The target was a response regulator receiver domain-containing protein from Aquimarina.

Target sequence: MAPQLRNNLKFLLIDDSKATNFFNKVMIEKVATPKDLKIAVNGLDALNILNLPYIPDLIFLDINMPVMDGWEFLKEFQKLDTRFKNVSIMIMLGVELPLEKKVLIHTIPNVKGCTGKMLTRDIIQNVIARLNDSTLTGLDNTTSGC

Starting minibinder sequence: SRLKEEVAREGEEGFKELVKLGDKDLVIRFASIVLGSEDSDIALRYYNLLKKHYPELLEVVEEKARAQ

The two are predicted to dock like this:
């Protein structure tokens, strides 16, 4: 029996790359059957979407973006009201974070881990399963550790 | 700014994953975005990958990329 995935989740993809957004949208739609999926091309665009309001269950956040990067977005996200307290954020990385940034993200409760920028079936399934589990255990450094 | 190697790796990773899905339309659409938006070195690497795995799609992908 395949792992039970929650359907009906709302997603926000935050990435400035057309190719990455196309790929990740396709994969999420095939694997997760989203209730809604919105795409923001920088941090400011993302904040505007959240202010509609749009309250996603899961954000996939790229860090390196023009206009407002992912670090600036996280700072502004933490100022949002309690409607967003249960939003989960996965940081999408191409390379390992410097130690300073690893320490920073551990201070942000909404950040649940890091993943690669191309969201494969296995990555999506694992992330969604972790949203249903209050205990995050057994993850390797490439999946849970930034 | 993003490194050329990182962009190339992401394109190759995405291509391989879409090929696993077996949907030729998705491969064409993704390839067209990569070829139409990246610098010549990255575009050449991706072109060679497409030529190796889906040579019959080259003309369609190139036309679609130019239309962007």
């Amino acid at each position: 029996m395949a792992p039970q995935l929650r359907n009906n989740l709302k997603f926000l993809l935050i990435d400035d790359s057309k190719a990455t957004n196309f790929f990740n949208k396709v994969m999420i739609e095939k694997v997760a059957t989203p209730k809604d999926l919105k795409i923001a091309v920088n941090g400011l665009d993302a904040l505007n979407i959240l202010n509609l309001p749009y309250i996603p269950d899961l954000i996939f956040l790229d860090i390196n973006m023009p206009v407002m990067d992912g670090w600036e977005f996280l700072k502004e996200f933490q100022k949002l009201d309690t409607r967003f307290k249960n939003v989960s954020i996965m940081i999408m990385l191409g390379v390992e974070l410097p130690l300073e940034k690893k320490v920073l993200i551990h201070t942000i409760p909404n950040v649940k881990g890091c993943t690669g920028k191309m969201l494969t079936r296995d990555i999506i399934q694992n992330v969604i399963a972790r949203l249903n589990d209050s205990t995050l255990t057994g993850l390797d450094n490439t999946t849970s550790g930034c | 700014s993003r490194l050329k190697e990182e962009v190339a790796r992401e394109g190759e990773e995405g291509f391989k994953e879409l090929v696993k899905l077996g949907d030729k339309d998705l491969v064409i659409r993704f390839a067209s975005i990569v070829l139409g938006s990246e610098d010549s070195d990255i575009a050449l690497r991706y072109y060679n990958l497409l030529k190796k795995h889906y040579p019959e799609l080259l003309e369609v992908v190139e036309e679609k990329a130019r239309a962007q």

All structures and outcomes described here were computed predictions, not laboratory measurements.

The first candidate combined E10D, R29D and I33D. In the parent, E10 on helix 1 lay against target K117 and M118. On helix 2, R29 met target F22, and I33 met target K18, A19 and F22. For binding, the changes were predicted to be strongly detrimental. No reliable binding arrangement emerged, plausibly because short, charged aspartates covered the nonpolar surface around target F22 poorly.

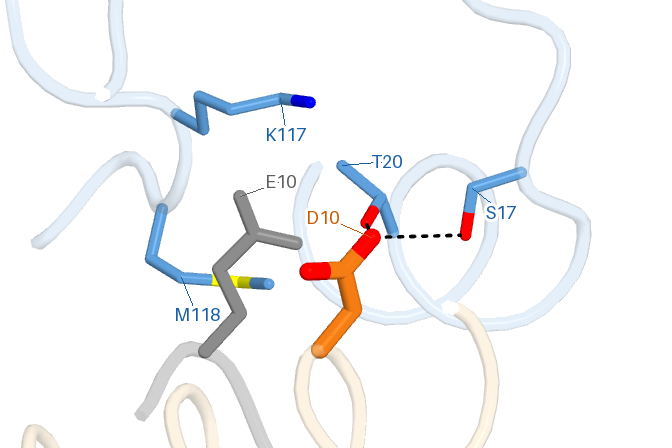
E10D near target S17, T20, K117 and M118, with the old side chain gray, the new one orange and target residues blue. Here and below, any dashes link polar atoms that lie close in one sampled model; the discussion ignores those that don't recur across predictions.

E10L alone replaced the glutamate beside target K117 and M118. In the prediction, it seemed to hurt binding. Leucine kept both contacts, binder E6 gained one with target G94, and binder R2 no longer lay near the like-charged target K117. These contacts did not explain the decline.

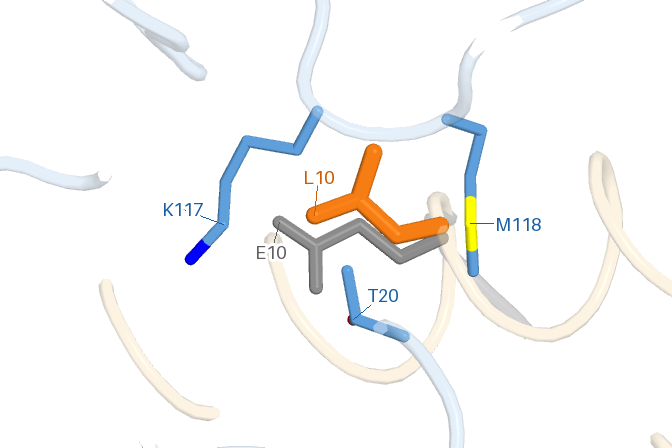
E10L beside target T20, K117 and M118.

E13I, G14L and L18V altered helix 1, where E13 contacted target M118, G14 grazed target F23 and M118, and L18 rested on target F23. This candidate was expected to bind far less avidly than the parent. It could not be placed with confidence. The shorter valine may have weakened packing on target F23, but its effect was not isolated.

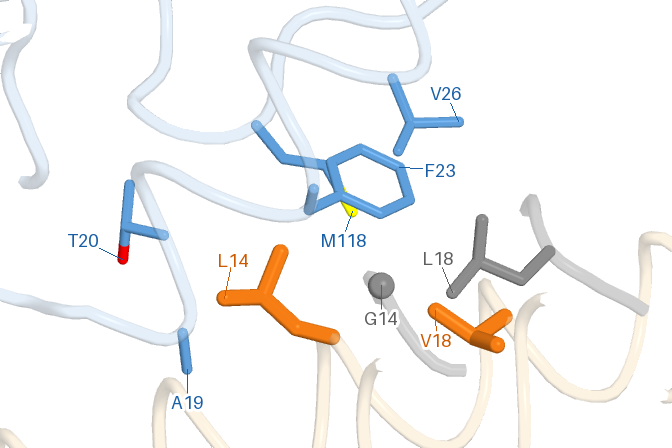
G14L and L18V with target A19, T20, F23, V26 and M118.

F30M changed a helix 2 residue nestled among target A19, F22 and F23. Next to the parent, the variant was predicted to bind far worse. No dependable complex was obtained, suggesting that a flexible methionine, although hydrophobic, could not replace a broad, rigid ring against the two target phenylalanines.

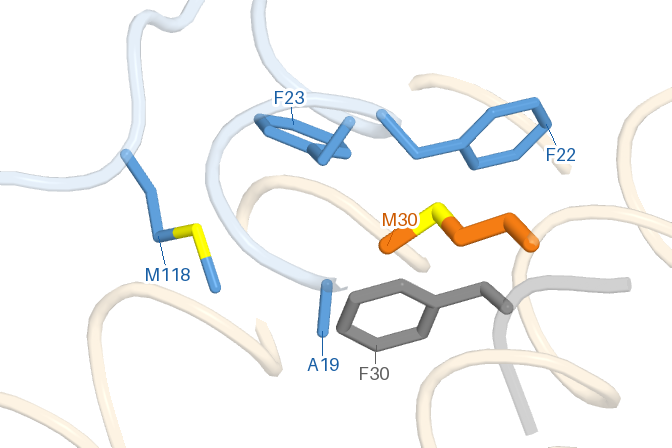
F30M among target A19, F22, F23 and M118.

The binder was next altered by R2N, E17M, L18V and L26A. R2 had been near the positive target K117, while E17 touched target F23 and T120, L18 target F23, and L26, on helix 2, target V26. The modelled grip was greatly loosened. The binding mode became uncertain, and shortening both leucines perhaps cost more than relieving charge repulsion could return.

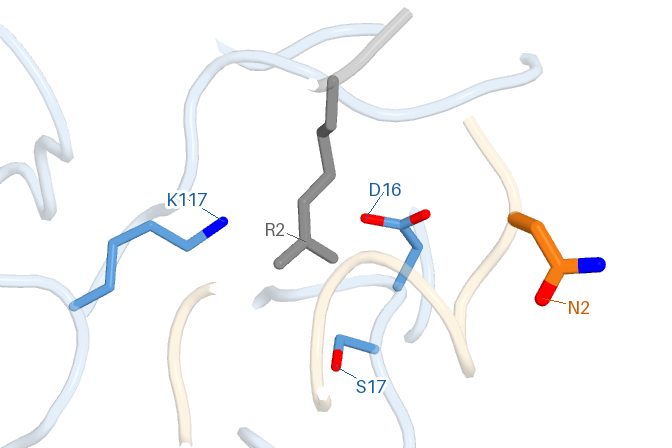
R2N overlaid on the parent's pose, with target D16, S17 and K117.

R29L exchanged the helix 2 arginine lying against target F22. With this change present, the binder's hold was predicted to loosen sharply. The candidate found no well-defined position. Arginine can lay its long chain and flat charged group along an aromatic ring, which the shorter, branched leucine probably could not reproduce.

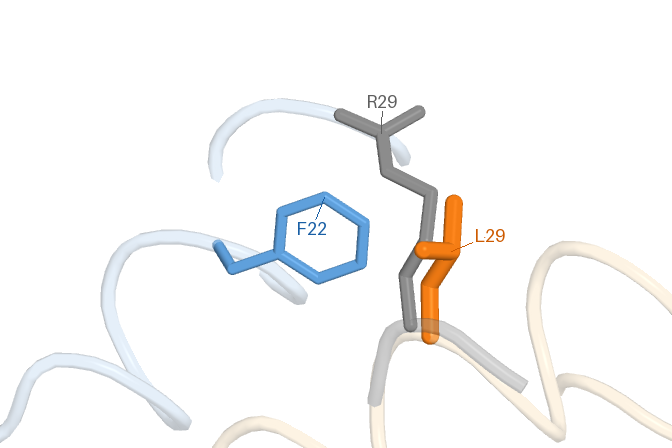
R29L next to target F22.

E6Q, E10W and L21Q all fell on helix 1. E6 had skimmed target G94 and K117, E10 had met target K117 and M118, and L21 had leaned on target K30. As far as predicted binding went, the set was highly detrimental. No convincing interface formed. Crowding by tryptophan or loss of leucine's nonpolar contact could have contributed.

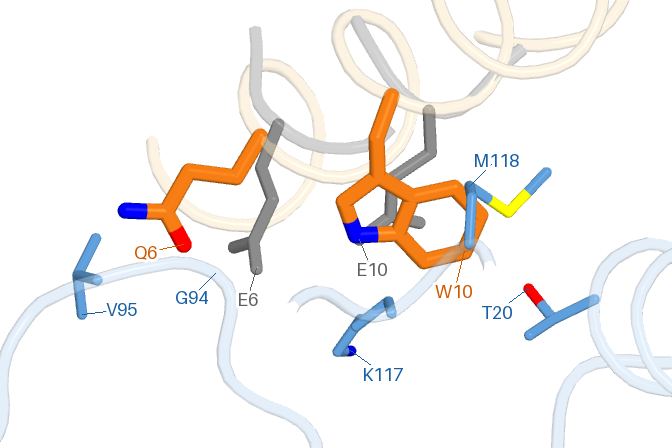
E10W and E6Q near target G94, V95, K117 and M118.

Another candidate carried E13W, E17A and I33R. In the parent, E13 touched target M118, E17 target F23 and T120, and I33 target K18, A19 and F22. As modelled, the changes appeared to hurt binding badly. The placement was unresolved, though a long, positive arginine would plausibly be unwelcome beside target K18.

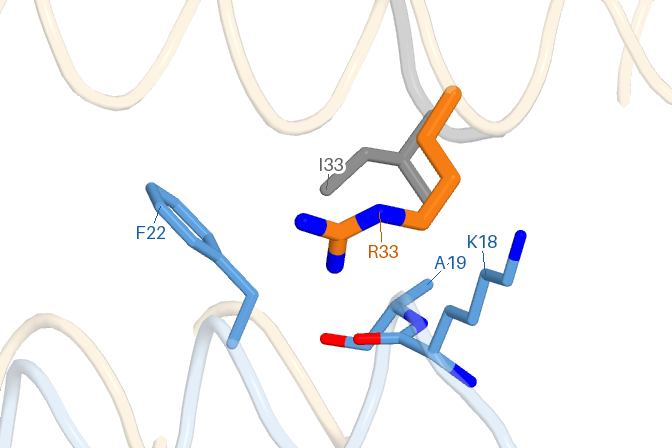
I33R overlaid on the parent's pose, with target K18, A19 and F22.

R2K, E17K and R29I replaced the arginine near target K117, the glutamate on target F23 and T120, and the arginine on target F22. The resulting binder was expected to bind much less avidly than the parent. It lacked a credible docking position. The result echoed R29L, consistent with a branched aliphatic residue suiting position 29 poorly, although the lysines may also have mattered.

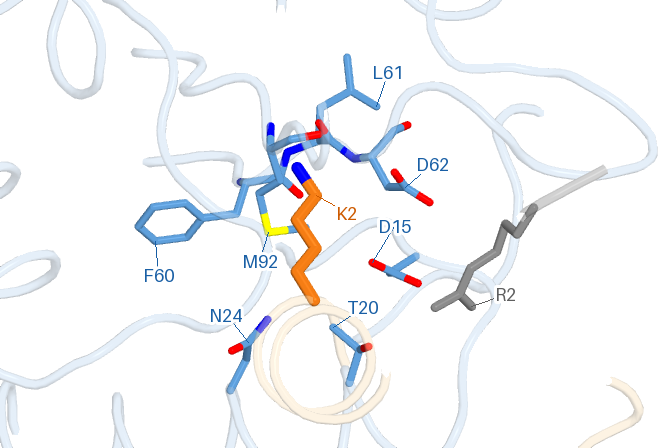
R2K overlaid on the parent's pose, with target residues including D15, T20, N24 and D62.

L3E, S37H and H53Q lay on helices 1, 2 and 3, respectively, at positions without persistent target contact. Compared with the parent, this variant was predicted to bind better, and it became the new parent. The new residues made no lasting contact either, but binder R2 was no longer close to target K117. Reduced repulsion may have helped, yet the same relief had accompanied the unfavorable E10L, so the gain remained largely unexplained.

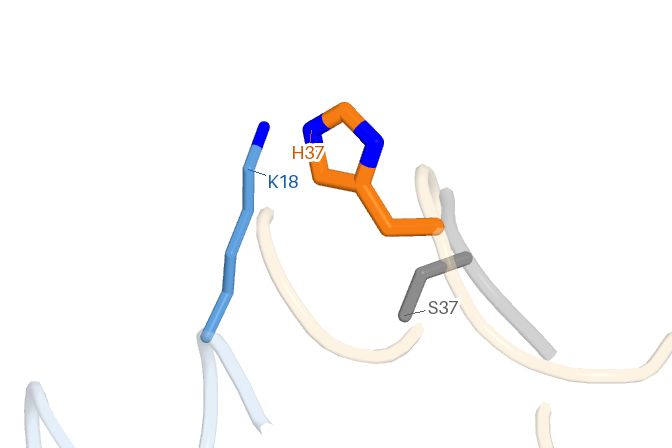
S37H with target K18.

The new parent was altered by E6R, E17Q and I33V. Its E6 had hydrogen-bonded to the backbone of target G94, E17 had contacted target F23 and T120, and I33 had covered target K18, A19 and F22. The computed grip was much weakened. No trustworthy arrangement remained, possibly reflecting loss of that hydrogen bond or valine's shorter reach.

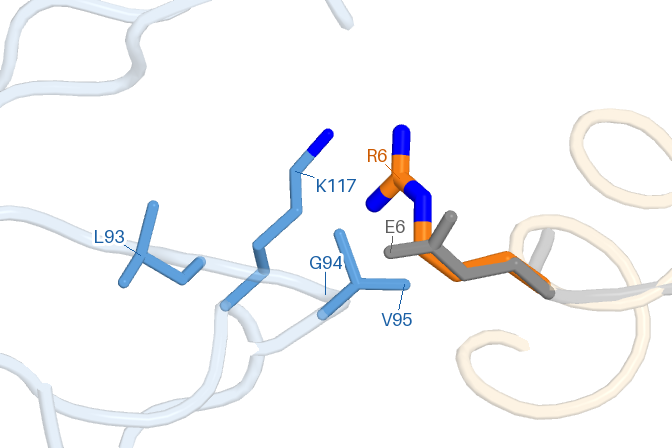
E6R overlaid on the parent's pose, with target L93, G94, V95 and K117.

E17K, R29Y and V34I came next. E17 had rested on target F23 and T120 and R29 on target F22, while V34 on helix 2 only brushed target A19. With these changes, the hold was predicted to slacken greatly. The complex was poorly defined. An aromatic ring at position 29 apparently did not stand in for arginine, at least in this combination.

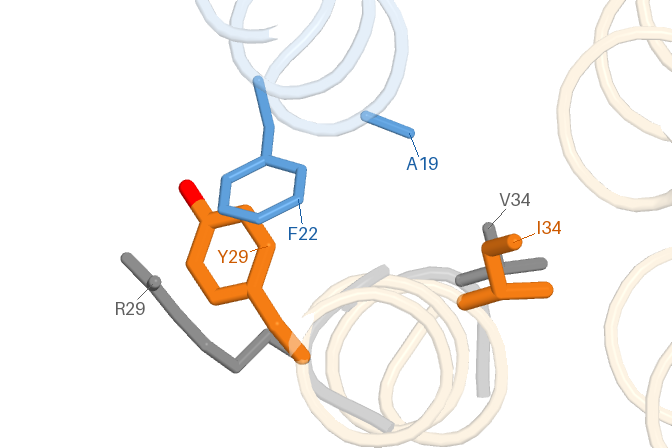
R29Y and V34I overlaid on the parent's pose, with target A19 and F22.

R2E, E10Y, E17Q and Q53F were made together. R2 had grazed target V95, E10 had met target K117 and M118, E17 had met target F23 and T120, and Q53 had no regular partner. The predicted effect on binding was severely detrimental. Q17 retained its contacts and positions 2 and 53 made no steady ones, but Y10 kept only target M118, which binder E13 no longer reached. Thinner packing on this target loop may have contributed.

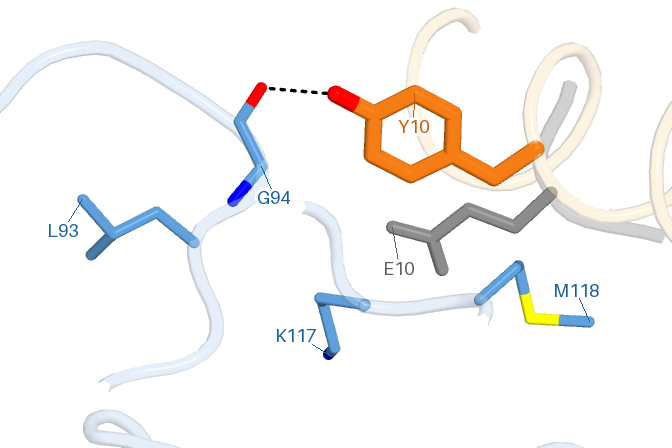
E10Y near target L93, G94, K117 and M118.

G14M added a side chain where helix 1 had only lightly touched target F23 and M118. In the prediction, it seemed to help binding, and it was carried forward. M14 fitted against target T20, F23 and M118, although binder E10 lost target M118 and binder E17 lost target T120. The flexible, unbranched methionine probably filled a largely nonpolar space that glycine had left empty.

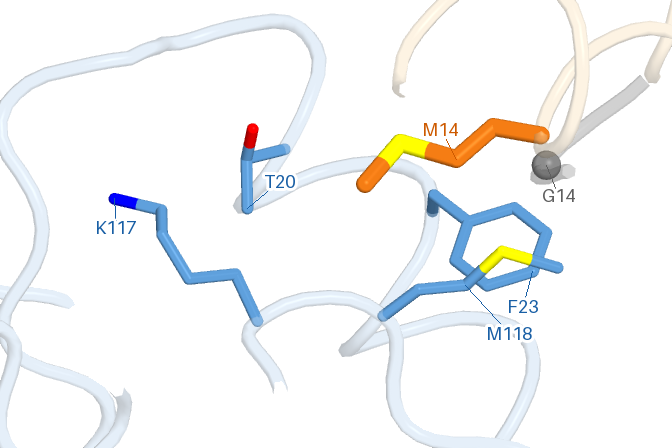
G14M among target T20, F23, K117 and M118.

E17D, L21F and L26A changed the residues then contacting target F23 and M118, target K30, and target V26, respectively. This candidate was expected to bind far less avidly than the parent. Its position on the target was uncertain. Shorter side chains at 17 and 26 may have left gaps, or the phenylalanine may have fitted badly.

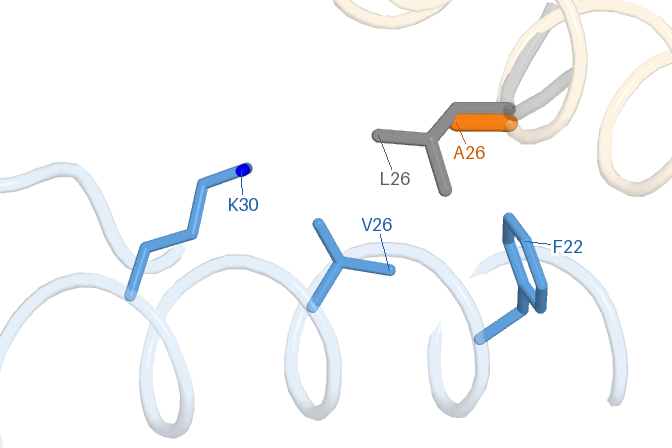
L26A overlaid on the parent's pose, with target F22, V26 and K30.

E10Y, M14L, L18V and H37V formed another candidate. In the parent, E10 skimmed target G94 and K117, M14 met target T20, F23 and M118, L18 met target F23, and H37 had come to rest on target K18. Beside the parent, the variant was predicted to bind much worse. The binder shifted, with Y10 on target K117, L14 trading target T20 for A19, V18 still on target F23, and V37 disengaged. The altered side chains at 14, 18 and 37 may have matched the surface less closely.

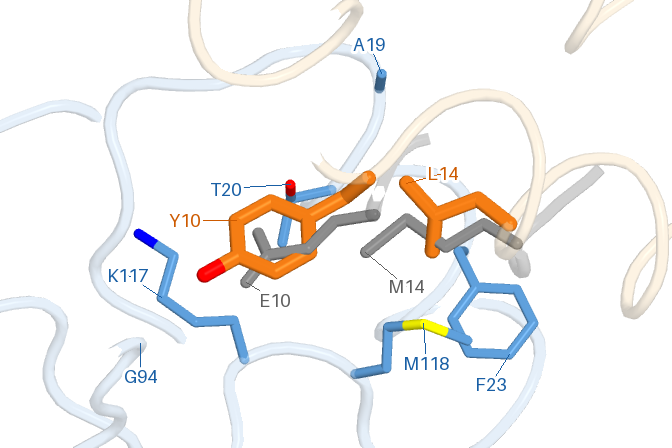
M14L and E10Y with target A19, T20, F23, K117 and M118.

The binder was then altered by E6L, E17Y and H37D. E6 had brushed target G94 and V95, E17 had contacted target F23 and M118, and H37 had touched target K18. The predicted grip stayed about as it was, and the parent was retained. Y17 spread over target F23, M27, M118 and T120 and hydrogen-bonded to the backbone of target R121, while D37 formed a salt bridge with target K18. L6 had no stable contact, and binder E13 lost target M118. These losses, or the cost of stripping water from polar groups, may have offset the gains.

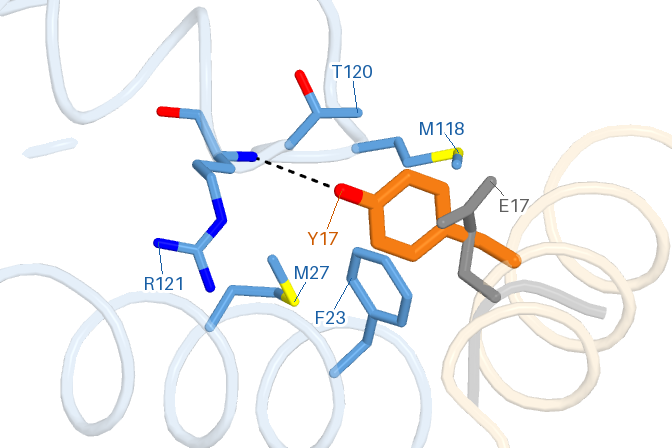
E17Y with target F23, M27, M118, T120 and R121.

M14I, L18S and I33H replaced the methionine on target T20, F23 and M118, the leucine on target F23, and the isoleucine on target K18, A19 and F22. With them present, the hold was expected to loosen greatly. In a shifted pose, I14 kept the same partners, but S18 scarcely reached target F23 and H33 retained only target F22. Binder E13, E17 and L21 also lost contacts, and binder E10 approached the like-charged target D15. New salt bridges from binder D23 and D25 to target K30 apparently could not make up for the lost packing.

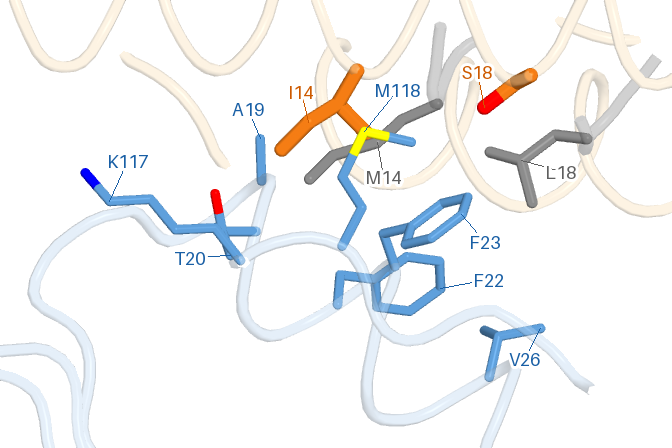
M14I and L18S near target T20, F22, F23, V26 and M118.

E10L, E13R, G36A and I42V were introduced together. E10 had only grazed target G94 and K117, E13 had lain on target M118, and neither G36 on helix 2 nor I42 on helix 3 had a consistent contact. For predicted binding, the set was beneficial, and it was kept. L10 and R13 both contacted target M118, while A36 and V42 remained without steady partners. Fuller coverage of target M118 or alanine's helix preference may have helped. Because E10L alone had been unfavorable earlier, any benefit from it presumably depended on other changes.

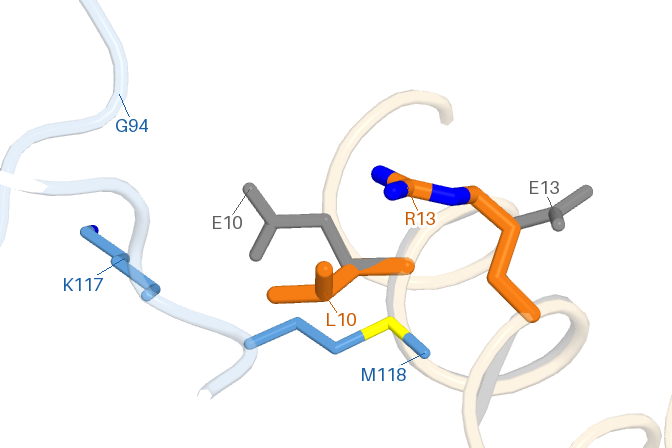
E10L and E13R with target G94, K117 and M118.

This candidate was the best overall. It carried L3E, E10L, E13R, G14M, G36A, S37H, I42V and H53Q, had a confidently modelled interface, and was predicted to bind far better than the starting design.

Final sequence: SREKEEVARLGERMFKELVKLGDKDLVIRFASIVLAHEDSDVALRYYNLLKKQYPELLEVVEEKARAQ

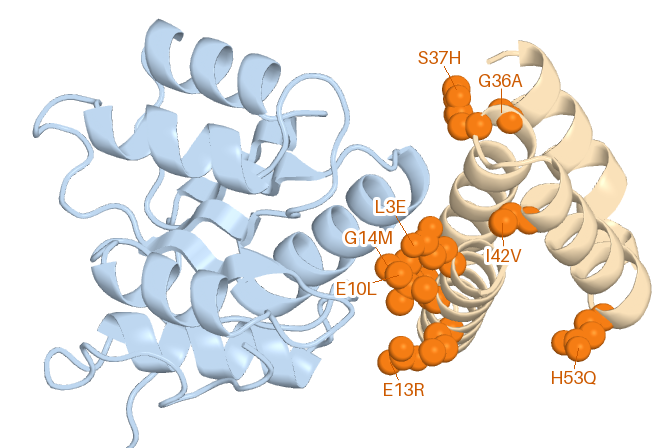
The final complex, with the target pale blue, the binder pale orange and side chains that differ from the start as orange spheres.

Overall, the predictions favored close packing around target A19, F22 and F23 and the loop residue M118. Single changes gave the clearest evidence, supporting phenylalanine over methionine at binder position 30, arginine over leucine at 29, and methionine over glycine at 14. Binder L18, L21, L26 and I33 extended the nonpolar contact along the target helix from K18 to K30, and every candidate that replaced one fared far worse, though always with other changes present. At the edges of the best design, binder L10, R13 and E17 met target M118, binder H37 lay on target K18, and binder E38 hydrogen-bonded to target S17. The predictions disfavored combinations that shortened the central hydrophobic side chains or made them polar, and candidates that gained peripheral salt bridges showed no improvement.